Side-chain substitutions in a minibinder against a DUF6630 family protein

The starting design is a helical minibinder of 94 residues that lays its first and fourth helices against a DUF6630 family protein from Metabacillus fastidiosus. All structures and changes in binding described here come from a computational model that assesses predicted interfaces, and none is measured.

Target sequence: MDLYSKIIKEKIFSVKEAEEAFDYLNDNYYVAYIDWKLDFEDVVYNLNLLLHKLGYEQLELRDNDDLLGEEAIEYIAKYINNENWECISIDVDTDGLYIGIVNLRHIEELEKAVEQLGYKLYRY

Starting design: MTLEEKLESVKELEREFREAARNPEDVDIDEIIREFRAFLREVGVDEDDPDVAPALALAAAARGGDRRAIRAALYGLLFVLPKIRNALKREQRQ

Structure prediction before any mutation:
């Protein structure tokens, strides 16, 4: 089951349960939480867990200690994104971002659902 | 073992397997499997658990494999560790 199915089909992002929904998604590797200060190696590690869940090969990138948090996500996303899926993040007004990997054909619908909850989705 | 000791064991294994994944050409996958199984017994997790068994199967399939196969197997084991951590925390709260 992918991130789109959890958010759209199961309607996990009800207004009452939004925080519980993100905890569930994080615990099950549909998203990974990336703190704004998280170093590059740890961002790669978290994205590799997401890739593993999807059945894809893990990235092996040289460490880049100049890139933290969202800057690391943006850089690493270039190695993940392709014609079928795209790395995204969801900002729930915390000191970090929930990142996920989503099928391209579903991103616009997912973005609308996330925005209806009052959150922002970023594409990379 | 106490909950705290079990949780610390999860953290130590996570650190070890992440380091192994950075250098898969130096990894003895049979030793990794033995160590993971010993860990499962120590924390009371059945290796036939549906979340655990696929990771062990992937690691066994990596025997004689190249760095790509070994690295994938290590990420399979790493993927299971937080699930074990969360299961341990739930058991203690009940």
């Amino acid at each position: 089951m992918d991130l789109y199915s959890k958010i759209i089909k199961e309607k996990i992002f009800s207004v009452k349960e939004a925080e519980e929904a993100f905890d569930y998604l994080n615990d099950n590797y549909y998203v990974a939480y990336i703190d704004w200060k998280l170093d590059f190696e740890d961002v790669v590690y978290n994205l590799n867990l997401l890739l593993h869940k999807l059945g894809y090969e893990q990235l092996e990138l040289r460490d880049n200690d100049d890139l933290l948090g969202e800057e690391a996500i943006e850089y690493i996303a270039k190695y993940i994104n392709n014609e079928n899926w795209e790395c995204i993040s969801i900002d729930v007004d915390t000191d970090g971002l929930y990142i996920g990997i989503v099928n391209l054909r579903h991103i616009e619908e997912l973005e609308k659902a996330v925005e209806q909850l009052g959150y922002k989705l970023y594409r990379y | 073992m106490t909950l705290e000791e079990k949780l610390e064991s999860v953290k130590e294994l996570e650190r070890e397997f992440r380091e192994a994944a950075r250098n898969p050409e130096d990894v003895d996958i049979d030793e990794i499997i033995r160590e993971f199984r010993a860990f499962l017994r120590e924390v009371g997790v059945d290796e036939d658990d549906p979340d655990v068994a696929p990771a062990l199967a992937l690691a066994a399939a990596a025997r004689g494999g190249d760095r790509r196969a070994i690295r994938a197997a290590l990420y399979g084991l790493l993927f299971v560790l937080p699930k074990i951590r969360n299961a341990l925390k739930r058991e203690q709260r009940q």

On the binder's first helix, Glu14 and Arg18 meet target Tyr45. On the fourth, Tyr75 and Leu78 rest against the same ring, while Phe79 and Pro82 lie against target Tyr29. Binder arginines pair with target Glu41, Asp42, Glu57 and Glu60. Each round alters the parent sequence, meaning the best design so far. Substituted residues always belong to the binder, and their contact partners to the target.

Round 1 changes Arg22 to Glu, Tyr75 to Trp and Phe79 to Tyr. Arg22 pairs with Glu41, Tyr75 hydrogen bonds to Asn48, and Phe79 touches Tyr29, His52 and Lys53. The variant is a poorer predicted binder. It shifts position, Trp75 lacks the bond to Asn48, and Glu22 ends up near Glu60, where like charges probably repel. These costs may outweigh new hydrogen bonds from Tyr79 to the target backbone.

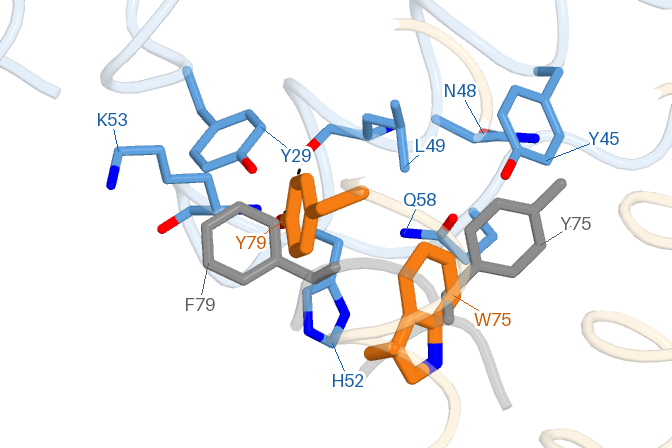
Phe79 to Tyr and Tyr75 to Trp, with old side chains gray, new ones orange, and target residues including Tyr29, Asn48 and His52 blue. These views use one predicted model apiece and draw its polar contacts as dashes; the text follows the consensus of the predictions, so the two can differ.

Round 2 changes Arg18 to Met, Ala72 to Asn and Tyr75 to Gln. Arg18 forms a salt bridge with Asp42, Ala72 grazes His52 and Gln58, and Tyr75 sits among Tyr45, Asn48 and Gln58. The modelled interaction gets much weaker, and no reliable binding pose emerges. Loss of the central aromatic ring is one plausible cause.

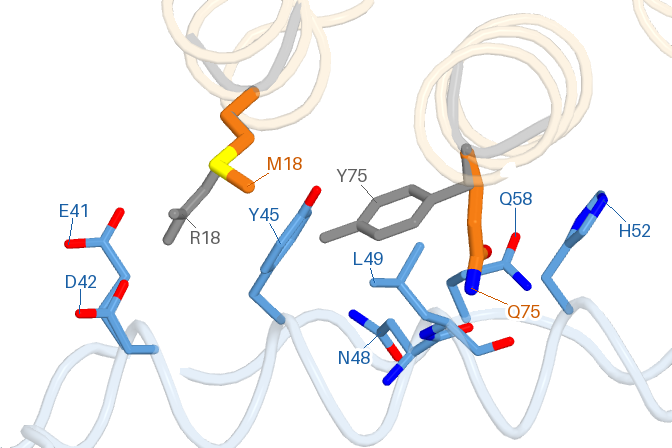
Tyr75 to Gln and Arg18 to Met, overlaid on the parent pose beside target Asp42, Tyr45 and Asn48.

Round 3 combines Tyr75 to Met, again replacing the partner of Asn48, with Asn86 to Gly, at a position that only brushes Asp27. The pair is predicted to diminish binding sharply, leaving the complex poorly defined. Methionine cannot reproduce the tyrosine's hydroxyl bond, and glycine tends to loosen helices, so either could contribute.

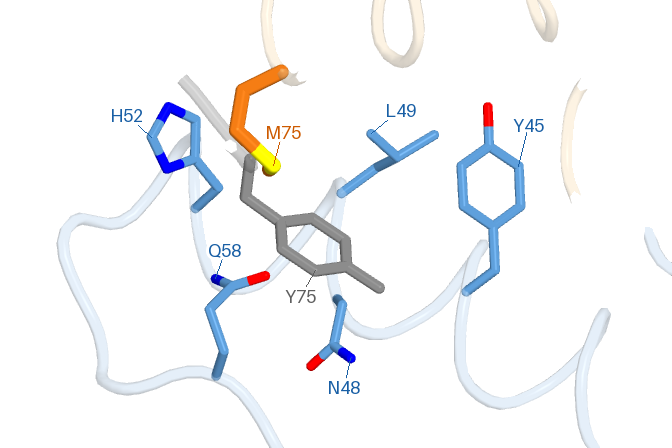
Tyr75 to Met among target Tyr45, Asn48 and Gln58.

In round 4, Arg68 to Asn replaces the partner of Glu57, and Ala72 to Asn enlarges a residue skimming His52 and Gln58. This design is predicted to bind worse. Asn72 now presses on His52, and the binder moves, losing the bond between its Arg71 and the backbone of target Leu59. Arg22 and Arg71 of the binder find new salt bridges, which apparently do not make up for those lost.

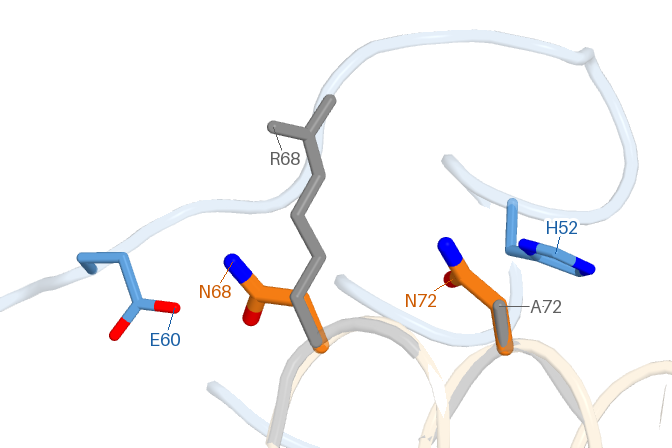
Ala72 to Asn and Arg68 to Asn near target His52 and Glu60, with the old binder overlaid on the new pose.

Round 5 changes Arg18 to Gln, next to Asp42 and Tyr45, and Phe79 to Val, against Tyr29, His52 and Lys53. By the model, the result is far less likely to bind, and its placement is uncertain. Glutamine lacks the charge for a salt bridge, and valine is probably too short to fill the ring's place.

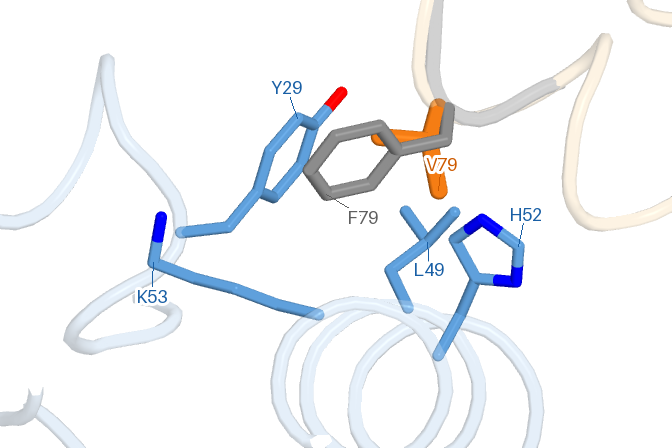
Phe79 to Val, overlaid on the parent pose beside target Tyr29, His52 and Lys53.

Round 6 changes Ile29 to Met, Ala61 to Gly and Phe79 to Tyr. Only Phe79 has steady partners, again Tyr29, His52 and Lys53. The variant is a better predicted binder and becomes the parent sequence. Tyr79 keeps the aromatic packing and adds a hydrogen bond to Lys53, while binder Arg71 gains a salt bridge with Glu60. The added hydroxyl is a reasonable explanation, although indirect effects of the other substitutions cannot be excluded.

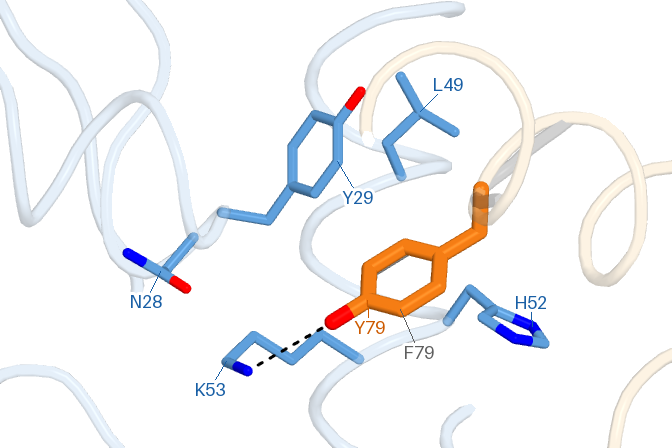
Phe79 to Tyr among target Tyr29, His52 and Lys53.

Round 7 changes Arg18 to Leu and Arg71 to Ile. Arg18 contacts Asp42 and Tyr45, while Arg71 holds both Glu60 and the Leu59 backbone. The design is predicted to bind much worse and cannot be placed reliably. Neither replacement has a polar side chain, so the loss of either arginine's bonds could be responsible.

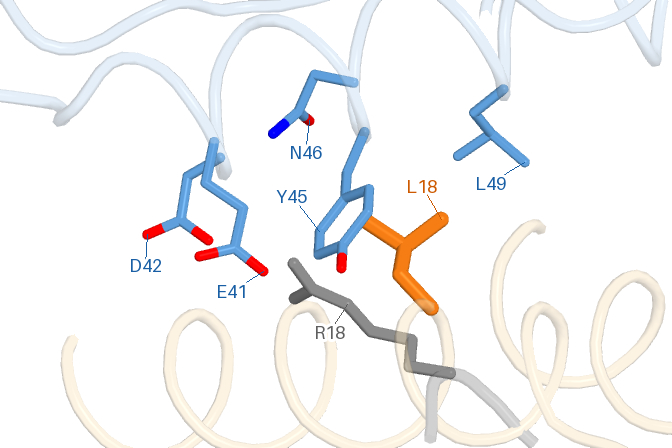
Arg18 to Leu near target Glu41, Asp42 and Tyr45.

Round 8 joins Arg71 to Ile, at the Leu59 and Glu60 contact, with Asp66 to Asn and Ala72 to Ser. Asp66 lies in a loop without a steady partner, and Ala72 makes only glancing contact. The modelled interaction becomes far weaker, with no dependable pose. Ile71 is common to this round and the previous one, which casts suspicion on it.

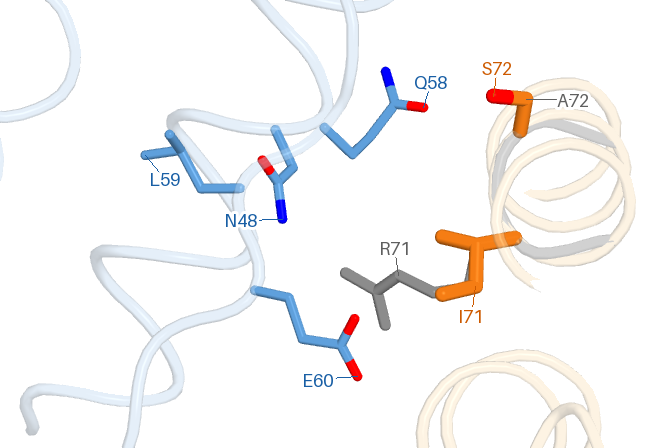
Arg71 to Ile and Ala72 to Ser, overlaid on the parent pose beside target Gln58, Leu59 and Glu60.

Round 9 changes Pro54 to Asp and Ala72 to Ser. Pro54, in the third helix, has no lasting target contact, and Ala72 just reaches His52 and Gln58. The variant is a much poorer predicted binder with no clear bound arrangement. The parent's contacts do not explain this.

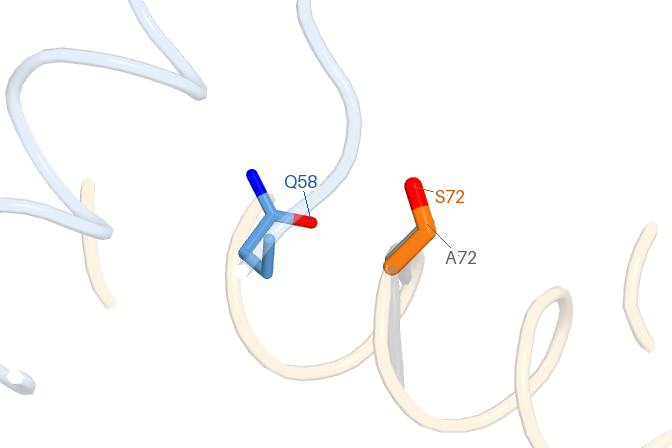
Ala72 to Ser, overlaid on the parent pose beside target Gln58.

In round 10, Arg67 to Glu and Arg71 to Glu reverse the charges that pair with Glu60. Together they are predicted to diminish binding greatly. Neither glutamate keeps a steady contact, and as the binder shifts, its Arg18 and Arg22 lose their salt bridges too. Repulsion from the acidic target loop is the likely reason.

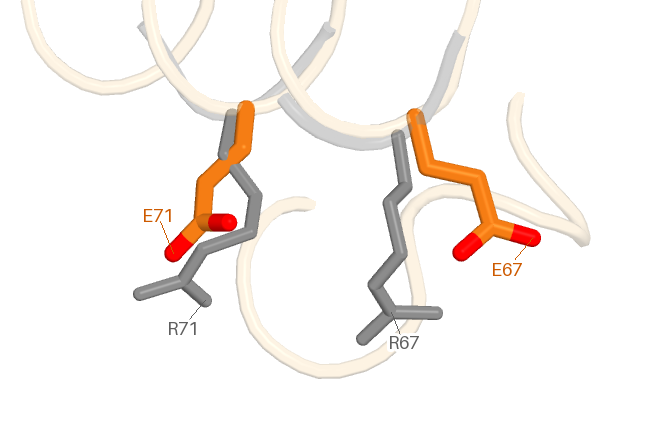
Arg71 to Glu and Arg67 to Glu, with the old binder overlaid on the new pose.

Round 11 changes Arg68 to Phe and Leu78 to Ile, at residues that contact Glu57 and Tyr45 respectively. The model finds this design much less likely to bind and gives it no secure position. Phenylalanine cannot pair with the acid, and isoleucine, branched close to the backbone, may fit less well against Tyr45.

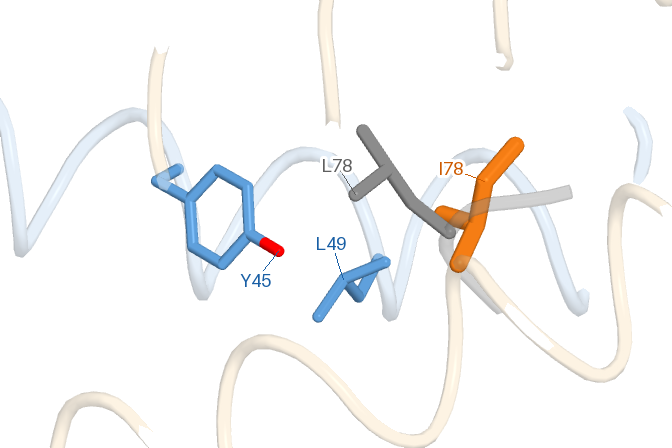
Leu78 to Ile near target Tyr45 and Leu49.

Round 12 changes Arg18 to Leu, beside Asp42 and Tyr45, and Pro82 to Ala, beside Tyr29. The substitutions are predicted to boost binding greatly, and both pass into the parent sequence. Leu18 gives up the salt bridge but stays against Tyr45, and Ala82 still touches Tyr29. Hydrogen bonds appear from binder Glu14 to Tyr45, Arg85 to Tyr29, and Asn86 to the Asn26 backbone. Removing a proline may let the fourth helix settle more regularly, and leucine may suit the aromatic surface, though their effects are not separated. The result also points toward Ile71 as the problem in round 7.

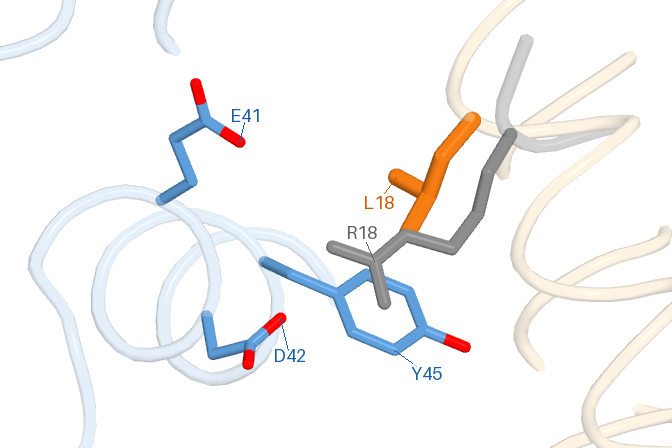
Arg18 to Leu beside target Glu41, Asp42 and Tyr45.

Round 13 changes Glu14 to Phe, Arg22 to Lys and Lys83 to Met. Glu14 hydrogen bonds to Tyr45, Arg22 pairs with Glu41, and Lys83 lightly touches Asp27, Asn28 and Tyr29. The variant is predicted to bind far worse, and its pose is unresolved. Phenylalanine cannot keep the bond to Tyr45 and may crowd it, but any of the three could contribute.

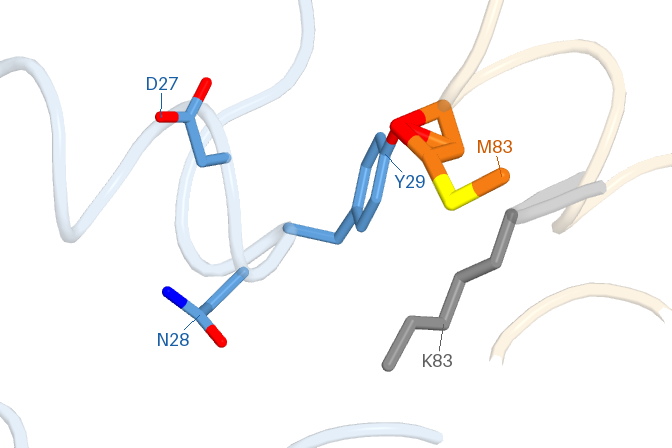
Lys83 to Met near target Asp27, Asn28 and Tyr29.

Round 14 changes Leu78 to Ala and Arg90 to Tyr. Leu78 rests on Tyr45, and in this parent Arg90 forms salt bridges with Asp23 and Asp27. The modelled interaction weakens greatly, without a trustworthy pose. Lost nonpolar packing and lost charge pairing are both plausible causes.

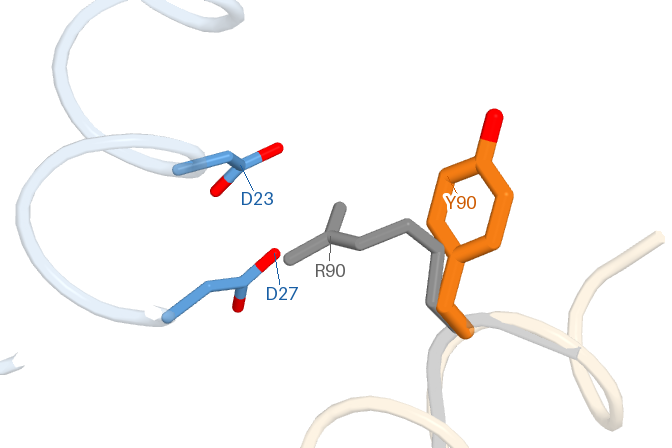
Arg90 to Tyr, overlaid on the parent pose beside target Asp23 and Asp27.

Round 15 changes Arg71 to Thr, Tyr75 to His and Arg90 to Glu, replacing partners of Glu60, Asn48 and Asp27 respectively. The result is a far poorer predicted binder that the model cannot position with confidence. The shorter side chains at 71 and 75 may fail to reach their partners, while Glu90 would face an acidic patch.

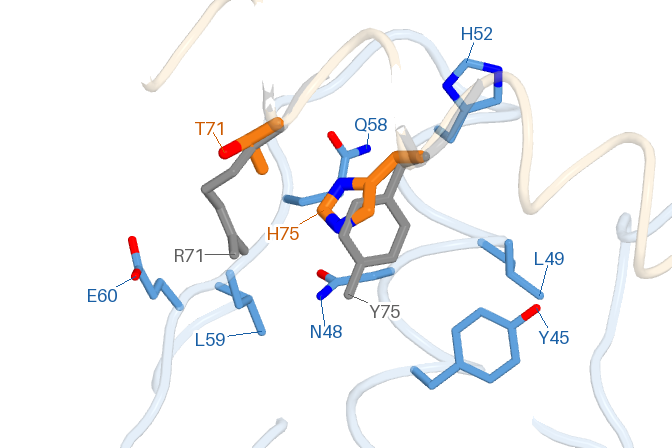
Tyr75 to His and Arg71 to Thr, overlaid on the parent pose beside target Tyr45, Asn48, Leu59 and Glu60.

Round 16 changes Glu31 to Asp, at a second-helix position with no steady partner, and Ala72 to Ser, at the fringe of Gln58. This design is predicted to bind better and becomes the parent sequence. Asp31 gains no contact, and Ser72 still only grazes Gln58. Elsewhere, binder Lys83 gains a hydrogen bond to Asn28 as Asn86 loses its bond to Asn26. These contacts offer no clear explanation, but serine at 72, also present in rounds 8 and 9, is evidently tolerated in this background.

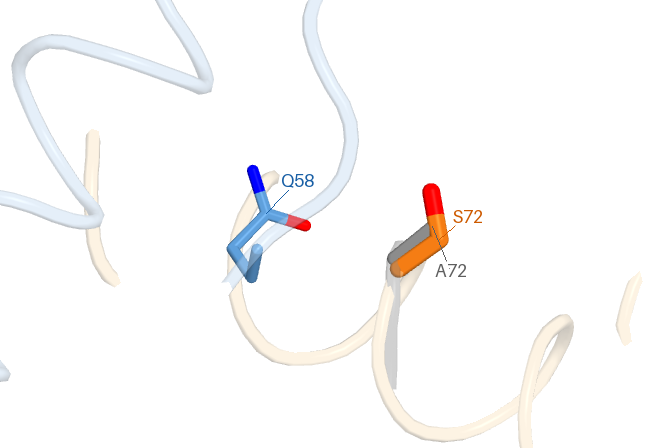
Ala72 to Ser next to target Gln58.

Round 17 changes Leu18 to Thr, Arg67 to Lys and Leu78 to Tyr. Both leucines lie against Tyr45, and Arg67 pairs with Glu60. Binding is much less likely, by the model, and no convincing complex forms. A smaller, polar residue at 18 and a bulkier one at 78 may spoil the fit around Tyr45.

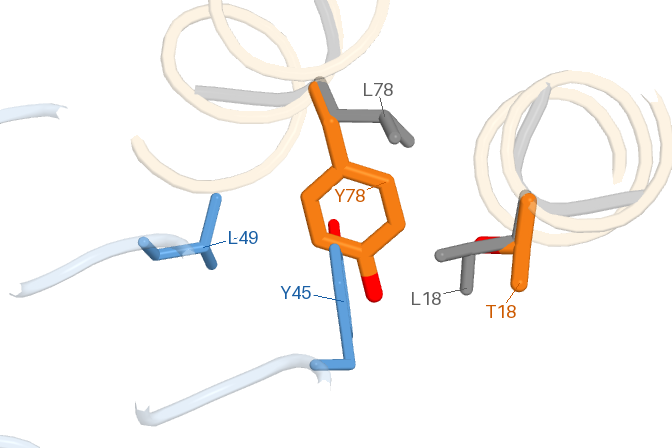
Leu78 to Tyr and Leu18 to Thr, overlaid on the parent pose beside target Tyr45 and Leu49.

Round 18 changes Leu18 to Val, against Tyr45, and Arg67 to Tyr, opposite Glu60. The pair is predicted to diminish binding severely. Val18 still meets Tyr45, but Tyr67 finds no steady partner, and binder Arg71 loses its bond to the Leu59 backbone. A looser hold on the acidic loop seems the likelier cause, although valine may share in it.

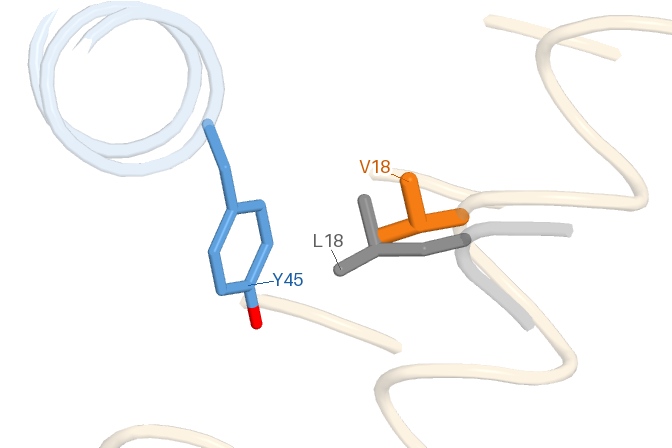
Leu18 to Val against target Tyr45.

The best design overall comes from round 16 and is a far better predicted binder than the start. It carries Arg18 to Leu, Ile29 to Met, Glu31 to Asp, Ala61 to Gly, Ala72 to Ser, Phe79 to Tyr and Pro82 to Ala.

Final design: MTLEEKLESVKELEREFLEAARNPEDVDMDDIIREFRAFLREVGVDEDDPDVAPALALAAGARGGDRRAIRSALYGLLYVLAKIRNALKREQRQ

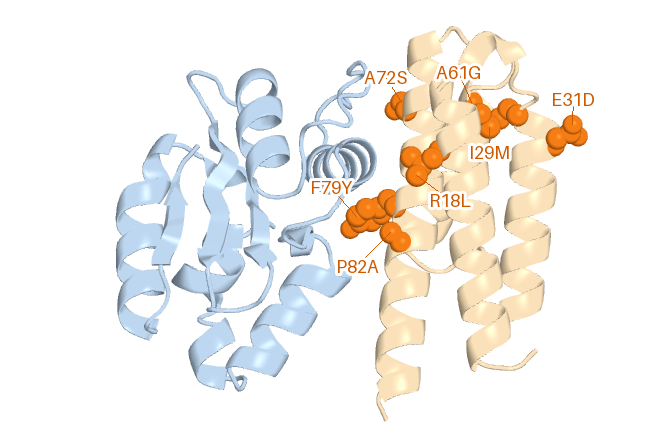
The final complex, with the target pale blue, the binder pale orange and the side chains that differ from the start as orange spheres.

Against this target, the predictions favor a closely fitted aromatic and nonpolar centre flanked by positive charge. Around target Tyr45, they favor leucines at binder positions 18 and 78, a hydrogen-bonding glutamate at 14, and a tyrosine at 75 that also reaches Asn48. Around target Tyr29, they favor tyrosine at 79, a small helix-forming residue at 82, and hydrogen-bonding side chains at 83, 85 and 86. Binder arginines at 67, 68 and 71 match the loop bearing Glu57 and Glu60, while those at 22, 90 and 93 meet Glu41, Asp27 and Asp23. The predictions disfavor removing or reversing the charges facing that loop, replacing Tyr75, reshaping Leu78 and shrinking residue 79. Because every round combines substitutions, each positional preference remains an inference.